Designing a minibinder for a clostridial transcriptional repressor

The surface covered by the binder combines an exposed strand edge, a neighboring helix and the loops around them. It belongs to a transcriptional repressor from Clostridia, shown here as what may be a single domain. The 81-residue binder lays its own strands and helices across this surface.

Target sequence: MSERGRYRTKQQEIILNCLKKQESRFLTVEQFMDRLREEGVHVGQTTIYRGLERLAEDGEVMKLPSEDGSRIRYCYADKEELGKPGKLVCLRCGRFIPLECSRLDDLFRHICEEHGFELDKRHMVLYGYCGCRKDE

Starting binder: GKNRLNGGGIMKMRAYYRDKKTGKRKYVDILIYKPPDSDDPDDLSFELTNVDSDKVRRKALKLIKDRKFRRLVMEIFKENQ

All structures and binding effects here are model predictions, so experiments might show something different. Every substitution is in the binder, and each design is made from, and compared with, the best design so far.

1. Q: Binder L63, in the first helix, rests on target H115 and F117, while E79, in the second, touches target C101 and hydrogen-bonds to S102. I'm tempted to drop L63→K + E79→Y from the panel. Would that mean missing a better binder?

A: No, drop it; predicted binding falls sharply, and the binder cannot be placed reliably. Charge against an aromatic patch or lost hydrogen bonds could be responsible, but the pair leaves this unresolved.

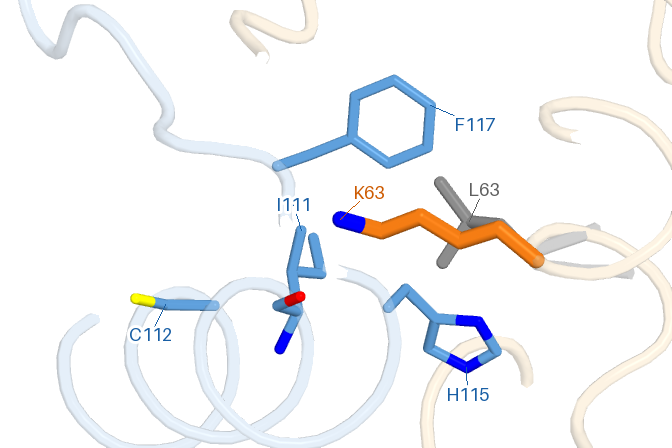
L63→K, with the variant laid onto the earlier pose near target I111, H115 and F117, shows the old side chain in gray, the new in orange and the target in blue. The close-ups each come from a single predicted structure, whose polar contacts are dashed; the discussion ignores those that don't recur across predictions.

2. Q: F69, in the second helix, lies against target L107 and I111. Does F69→W leave binding intact?

A: Yes, predicted binding is essentially untouched. Tryptophan meets the same residues, suggesting that this hydrophobic patch accepts a larger ring without rewarding it.

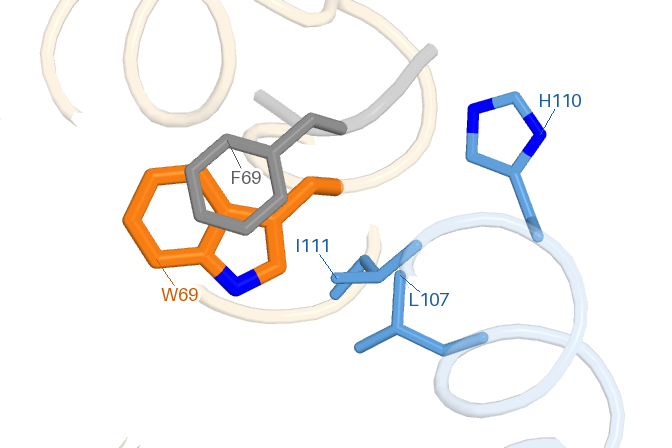
F69→W is shown with target L107, H110 and I111.

3. Q: In the same helix, E75 forms a salt bridge with target R103, and N80 touches target L88 and L126 and hydrogen-bonds to the E100 backbone. Is E75→S + N80→S expected to bind more strongly or more weakly?

A: Neither; about equally. S75 still touches target R103, and S80 retains L88. The lost salt bridge and hydrogen bond seem dispensable, perhaps because water competes for them.

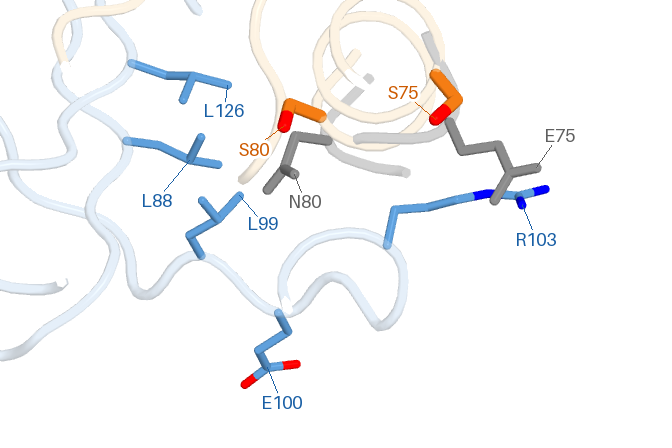
E75→S + N80→S is shown with target L88, E100, R103 and L126.

4. Q: I10, in the second strand, pairs its backbone with target Y127 and leans on that residue. Does I10→F disrupt the association?

A: No, modelled association is unaffected. Phenylalanine keeps both interactions and reaches target L91, so the preserved pairing may matter more than added bulk.

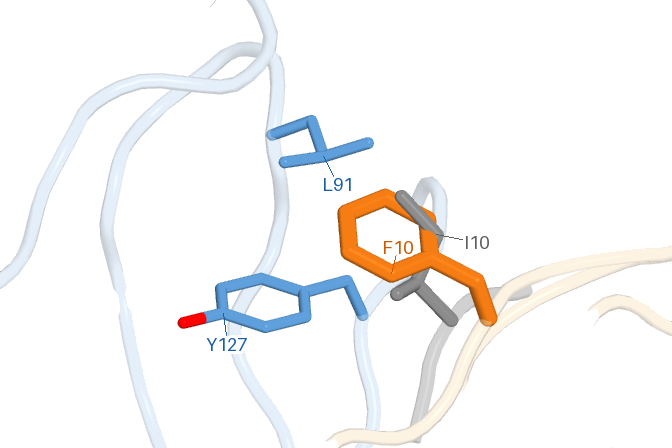
I10→F is shown with target L91 and Y127.

5. Q: K62, in the first helix, grazes target H115, while L72, in the second, sits against target R103, D106 and L107. Is K62→D + L72→Y worth synthesizing for tighter binding?

A: Probably not; predicted binding looks unchanged. Y72 adds a hydrogen bond to target R103 and contact with H110, while D62 stays peripheral. Extra contacts need not bring a net gain.

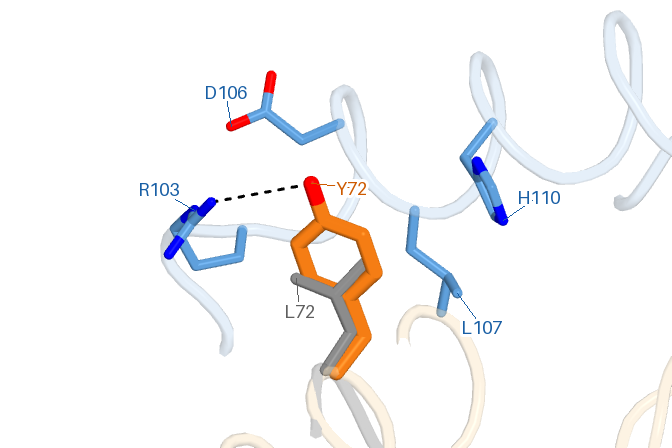
L72→Y is shown with target R103, D106, L107 and H110.

6. Q: K62 again only skims target H115. Would dropping K62→Q mean missing a better binder?

A: No, it is predicted to bind about the same. Glutamine is just as distant, which probably explains why positive, negative and neutral residues all serve here.

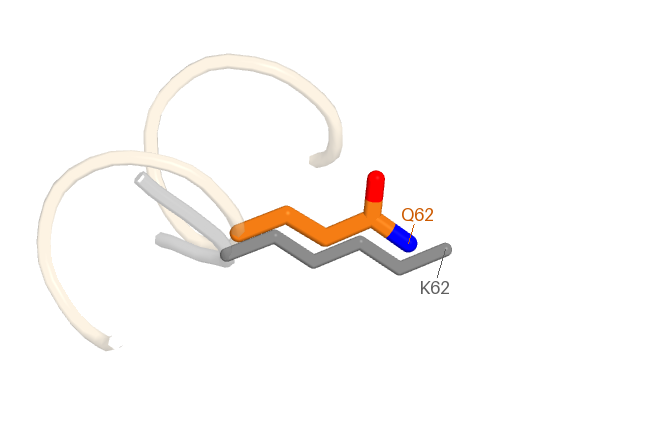
K62→Q is shown, with no target residue close enough to draw.

7. Q: Back at E75, the helical partner in the salt bridge with target R103, does E75→P leave binding intact?

A: No, it impairs predicted binding. Proline still touches R103 but loses the bridge. Serine lost it too without evident cost, so the likelier cause is strain in the helix, since proline cannot donate a backbone hydrogen bond.

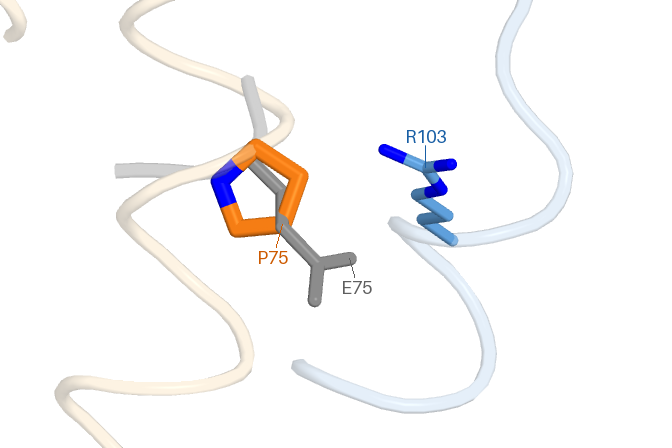
E75→P is shown by target R103, with the old binder laid onto the new pose.

8. Q: Along that helix, K68 touches target H110, and L72 touches target R103, D106 and L107. Pick the word for the predicted binding of K68→H + L72→K: stronger or weaker?

A: Neither; about equal. H68 stays against target H110, while K72 retains only L107. Lysine's carbon chain may partly stand in for leucine.

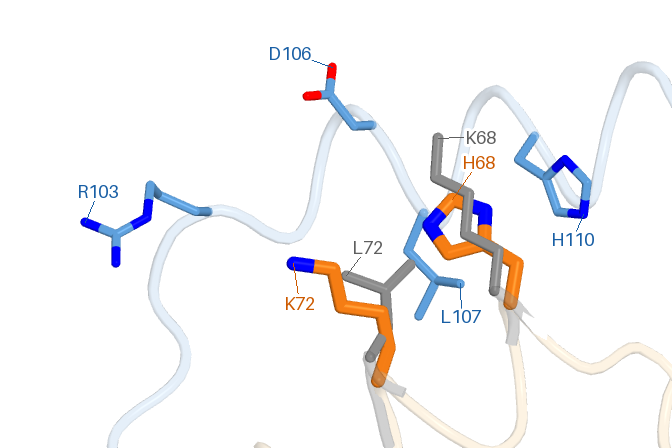
K68→H + L72→K is shown with target R103, D106, L107 and H110.

9. Q: L5, in the first strand, nestles against target L88, L126, Y127 and G128. Does L5→F disrupt the association?

A: No, computed association is unaffected. The ring gives up target L126 and spreads onto V89, C90, Y129 and C130, apparently exchanging one fit for an equivalent one.

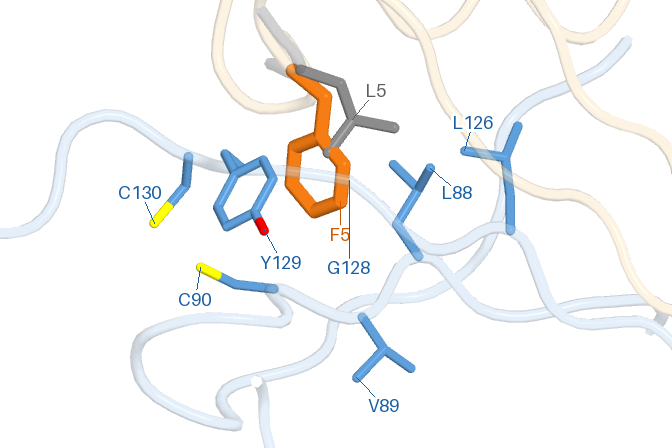
L5→F is shown with target L88, V89, C90, L126, Y129 and C130.

10. Q: M13, in the second strand, contacts target L119. Is M13→I worth making for tighter binding?

A: Probably not; the prediction hardly moves. Isoleucine keeps that contact, and either hydrophobic side chain seems adequate.

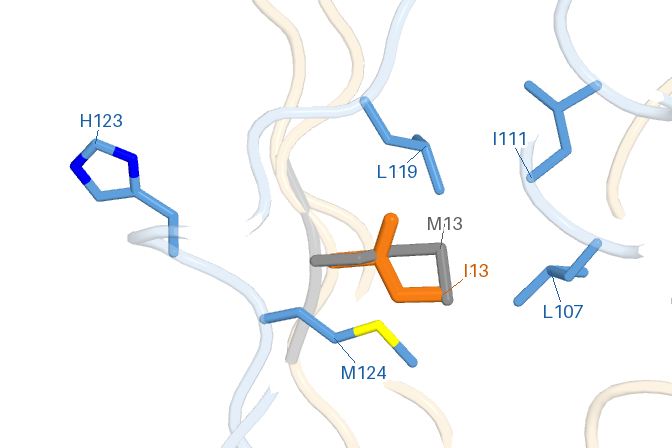
M13→I is shown with target I111, L119 and M124.

11. Q: Its neighbor K12 pairs with target V125 through the backbone. If I drop K12→R, do I miss a better binder?

A: Yes, keep it; it is predicted to bind better and becomes the best design so far. Arginine preserves the pairing and reaches target P65. Nearby, binder I10 meets target E67, and binder G8 pairs with target Y127. The charge is unchanged, so arginine's reach and broad tip probably help secure the strand.

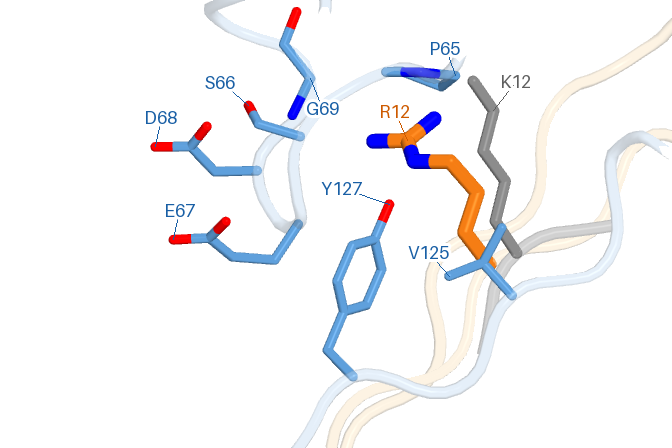
K12→R is shown with target P65, S66, E67, V125 and Y127.

12. Q: With R12 carried forward, consider K59, which lies in the first helix against target G116 and F117. Does K59→M leave binding intact?

A: Yes, predicted binding is essentially untouched. Methionine keeps F117 while losing G116, suggesting that the long side chain matters more than its charge.

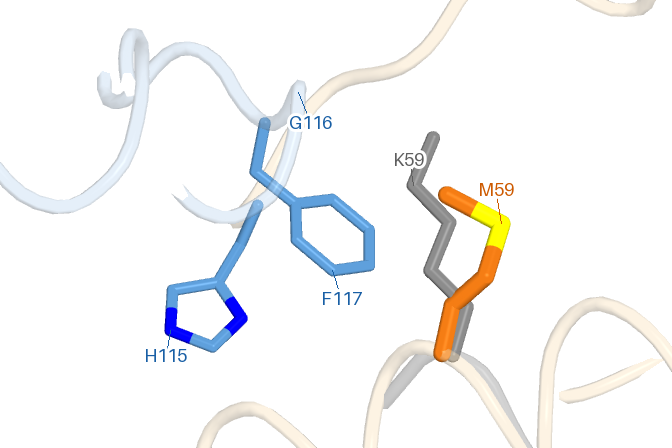
K59→M is shown with target H115, G116 and F117.

13. Q: L5 now touches target L88 to C90 and G128 to C130, while G9, in a loop, brushes target Y127. Is predicted binding stronger or weaker with L5→W + G9→V?

A: Neither; about equal. W5 retains only target G128 and Y129, V9 remains marginal, and binder G8 loses its pairing. The contacts do not explain why this costs so little.

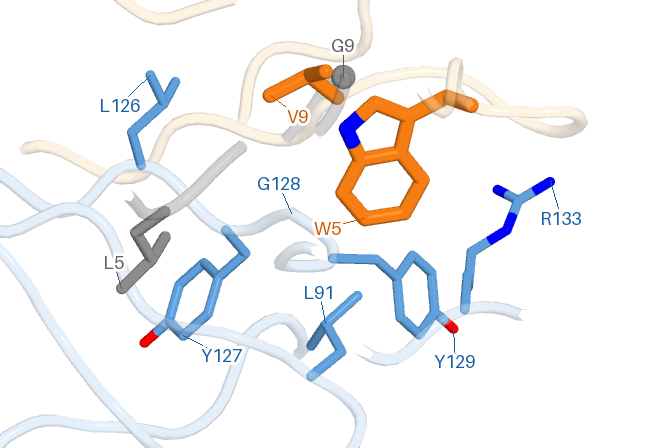
L5→W + G9→V is shown near target Y127, G128 and Y129, with the old binder laid onto the new pose.

14. Q: R12 touches target P65 and pairs with V125, and K68 lies against target H110. Does R12→T + K68→E disrupt the association?

A: Yes, modelled association is weakened. T12 keeps the pairing and touches target Y127 but loses P65, while E68 still meets H110. The contacts that binder G8 and I10 gained with arginine disappear. Losing arginine is a plausible cause, though the charge reversal at 68 could contribute.

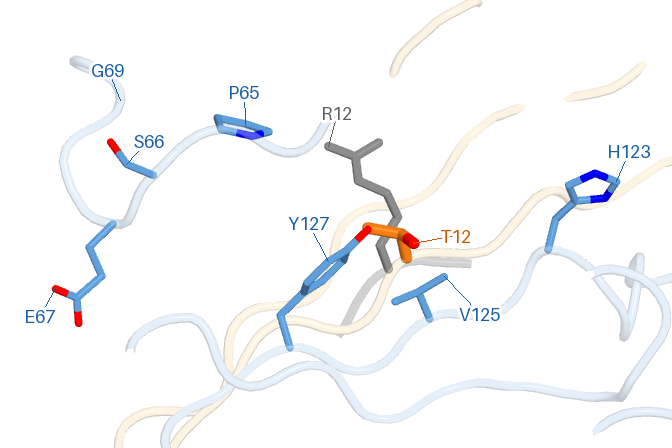
R12→T is shown with target P65, E67, V125 and Y127.

15. Q: A15, in the second strand, faces target F117. Is A15→K worth synthesizing for tighter binding?

A: No, it is predicted to bind far worse. Lysine still touches F117, but binder G8 and I10 again lose contacts. Placing a charge in hydrophobic surroundings is probably costly.

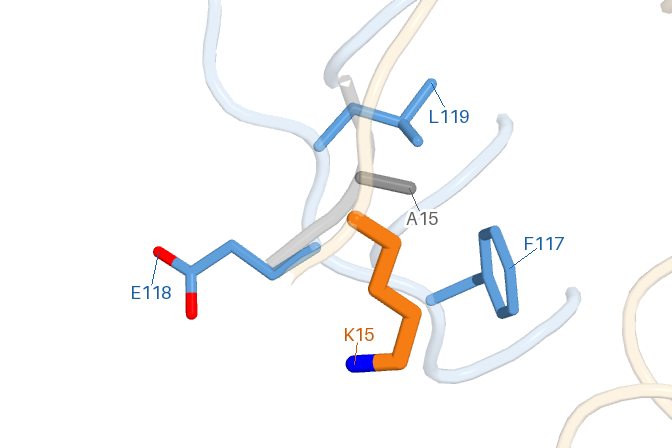
A15→K is shown with target F117, E118 and L119.

16. Q: A15 touches target F117, while L48, in the fourth strand, has no lasting contact with the target. Would dropping A15→L + L48→P mean missing a better binder?

A: Yes, keep it; predicted binding improves, making this the best design so far. L15 reaches target I111 and L119 as well as F117, and P48 stays off the interface. Fuller hydrophobic packing is the likely reason, although an indirect effect of proline cannot be excluded.

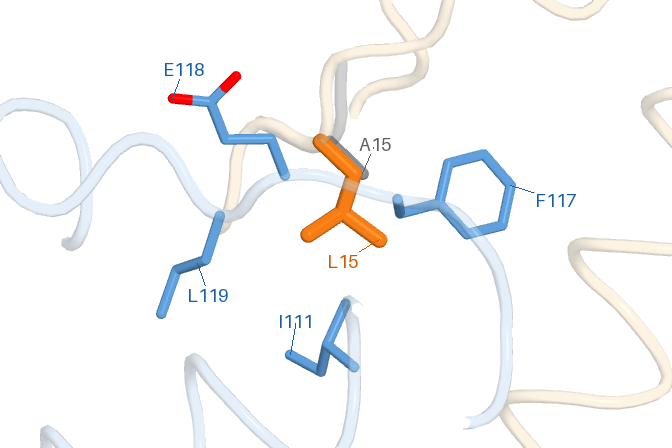
A15→L is shown with target I111, F117 and L119.

17. Q: With R12, L15 and P48 in place, K68 still rests on target H110. Does K68→F leave binding intact?

A: No, it impairs predicted binding. Phenylalanine also touches H110, while distant binder N3 and L5 lose contact with target R95. The local contacts offer no clear explanation; since histidine was tolerated in an earlier pair, a ring alone seems unlikely to be the problem.

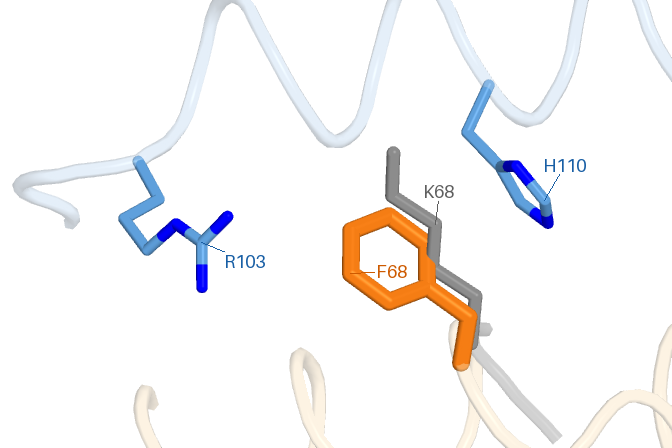
K68→F is shown with target R103 and H110.

18. Q: N6, in the first strand, pairs with the backbone of target Y129. Pick the word for the predicted binding of N6→R: stronger or weaker?

A: Neither; about equal. Arginine keeps the pairing, which presumably depends little on the side chain.

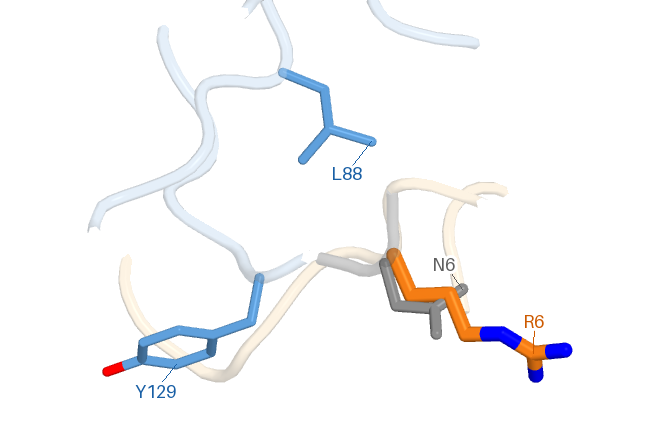
N6→R is shown with target L88 and Y129.

19. Q: L15 sits among target I111, F117 and L119. Does L15→Y disrupt the association?

A: No, modelled association is about unchanged. Tyrosine keeps F117 and L119 but loses I111, suggesting that the site accepts more than one large uncharged side chain.

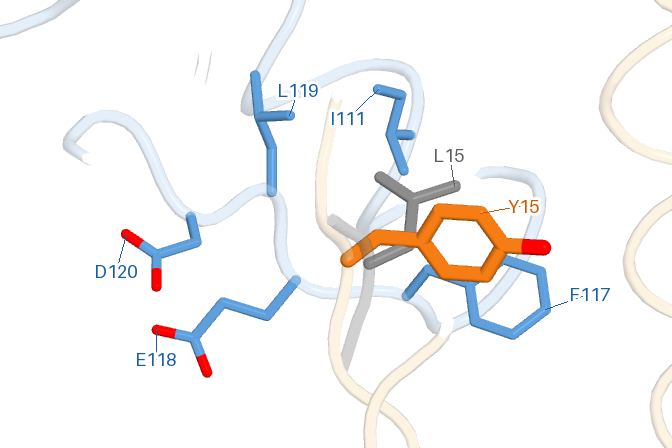
L15→Y is shown with target I111, F117 and L119.

The best design overall is design 16, carrying K12→R + A15→L + L48→P. It is predicted to bind far better than the start, with a confidently modelled interface.

Final binder: GKNRLNGGGIMRMRLYYRDKKTGKRKYVDILIYKPPDSDDPDDLSFEPTNVDSDKVRRKALKLIKDRKFRRLVMEIFKENQ

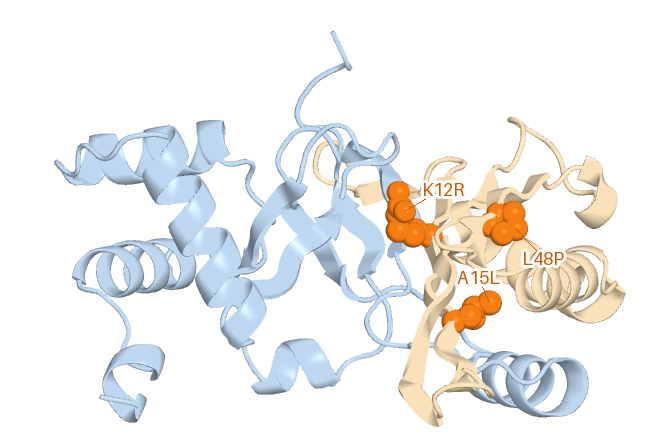
The final complex shows the target in pale blue, the binder in pale orange and the substituted side chains as orange spheres.

What does this target want? The predictions favor a binder whose backbone, at positions 6, 8, 10, 12, 14 and 16, pairs with target Y129, Y127, V125, D120 and E118. They favor arginine at binder position 12, reaching target P65 and S66, and leucine or tyrosine at 15, against target F117 and L119. Hydrophobic side chains at binder positions 5, 10, 13 and 69 supply further packing, with no evident gain from larger ones. Binder D66 hydrogen-bonds to target H110 and H115, though its importance is untested.

Binder positions 59, 62 and 72 look permissive, and the salt bridge at 75 appears optional. The predictions argue against lysine at 15, proline at 75 and phenylalanine at 68. They also disfavor L63→K + E79→Y and R12→T + K68→E, although those substitutions can be judged only as pairs.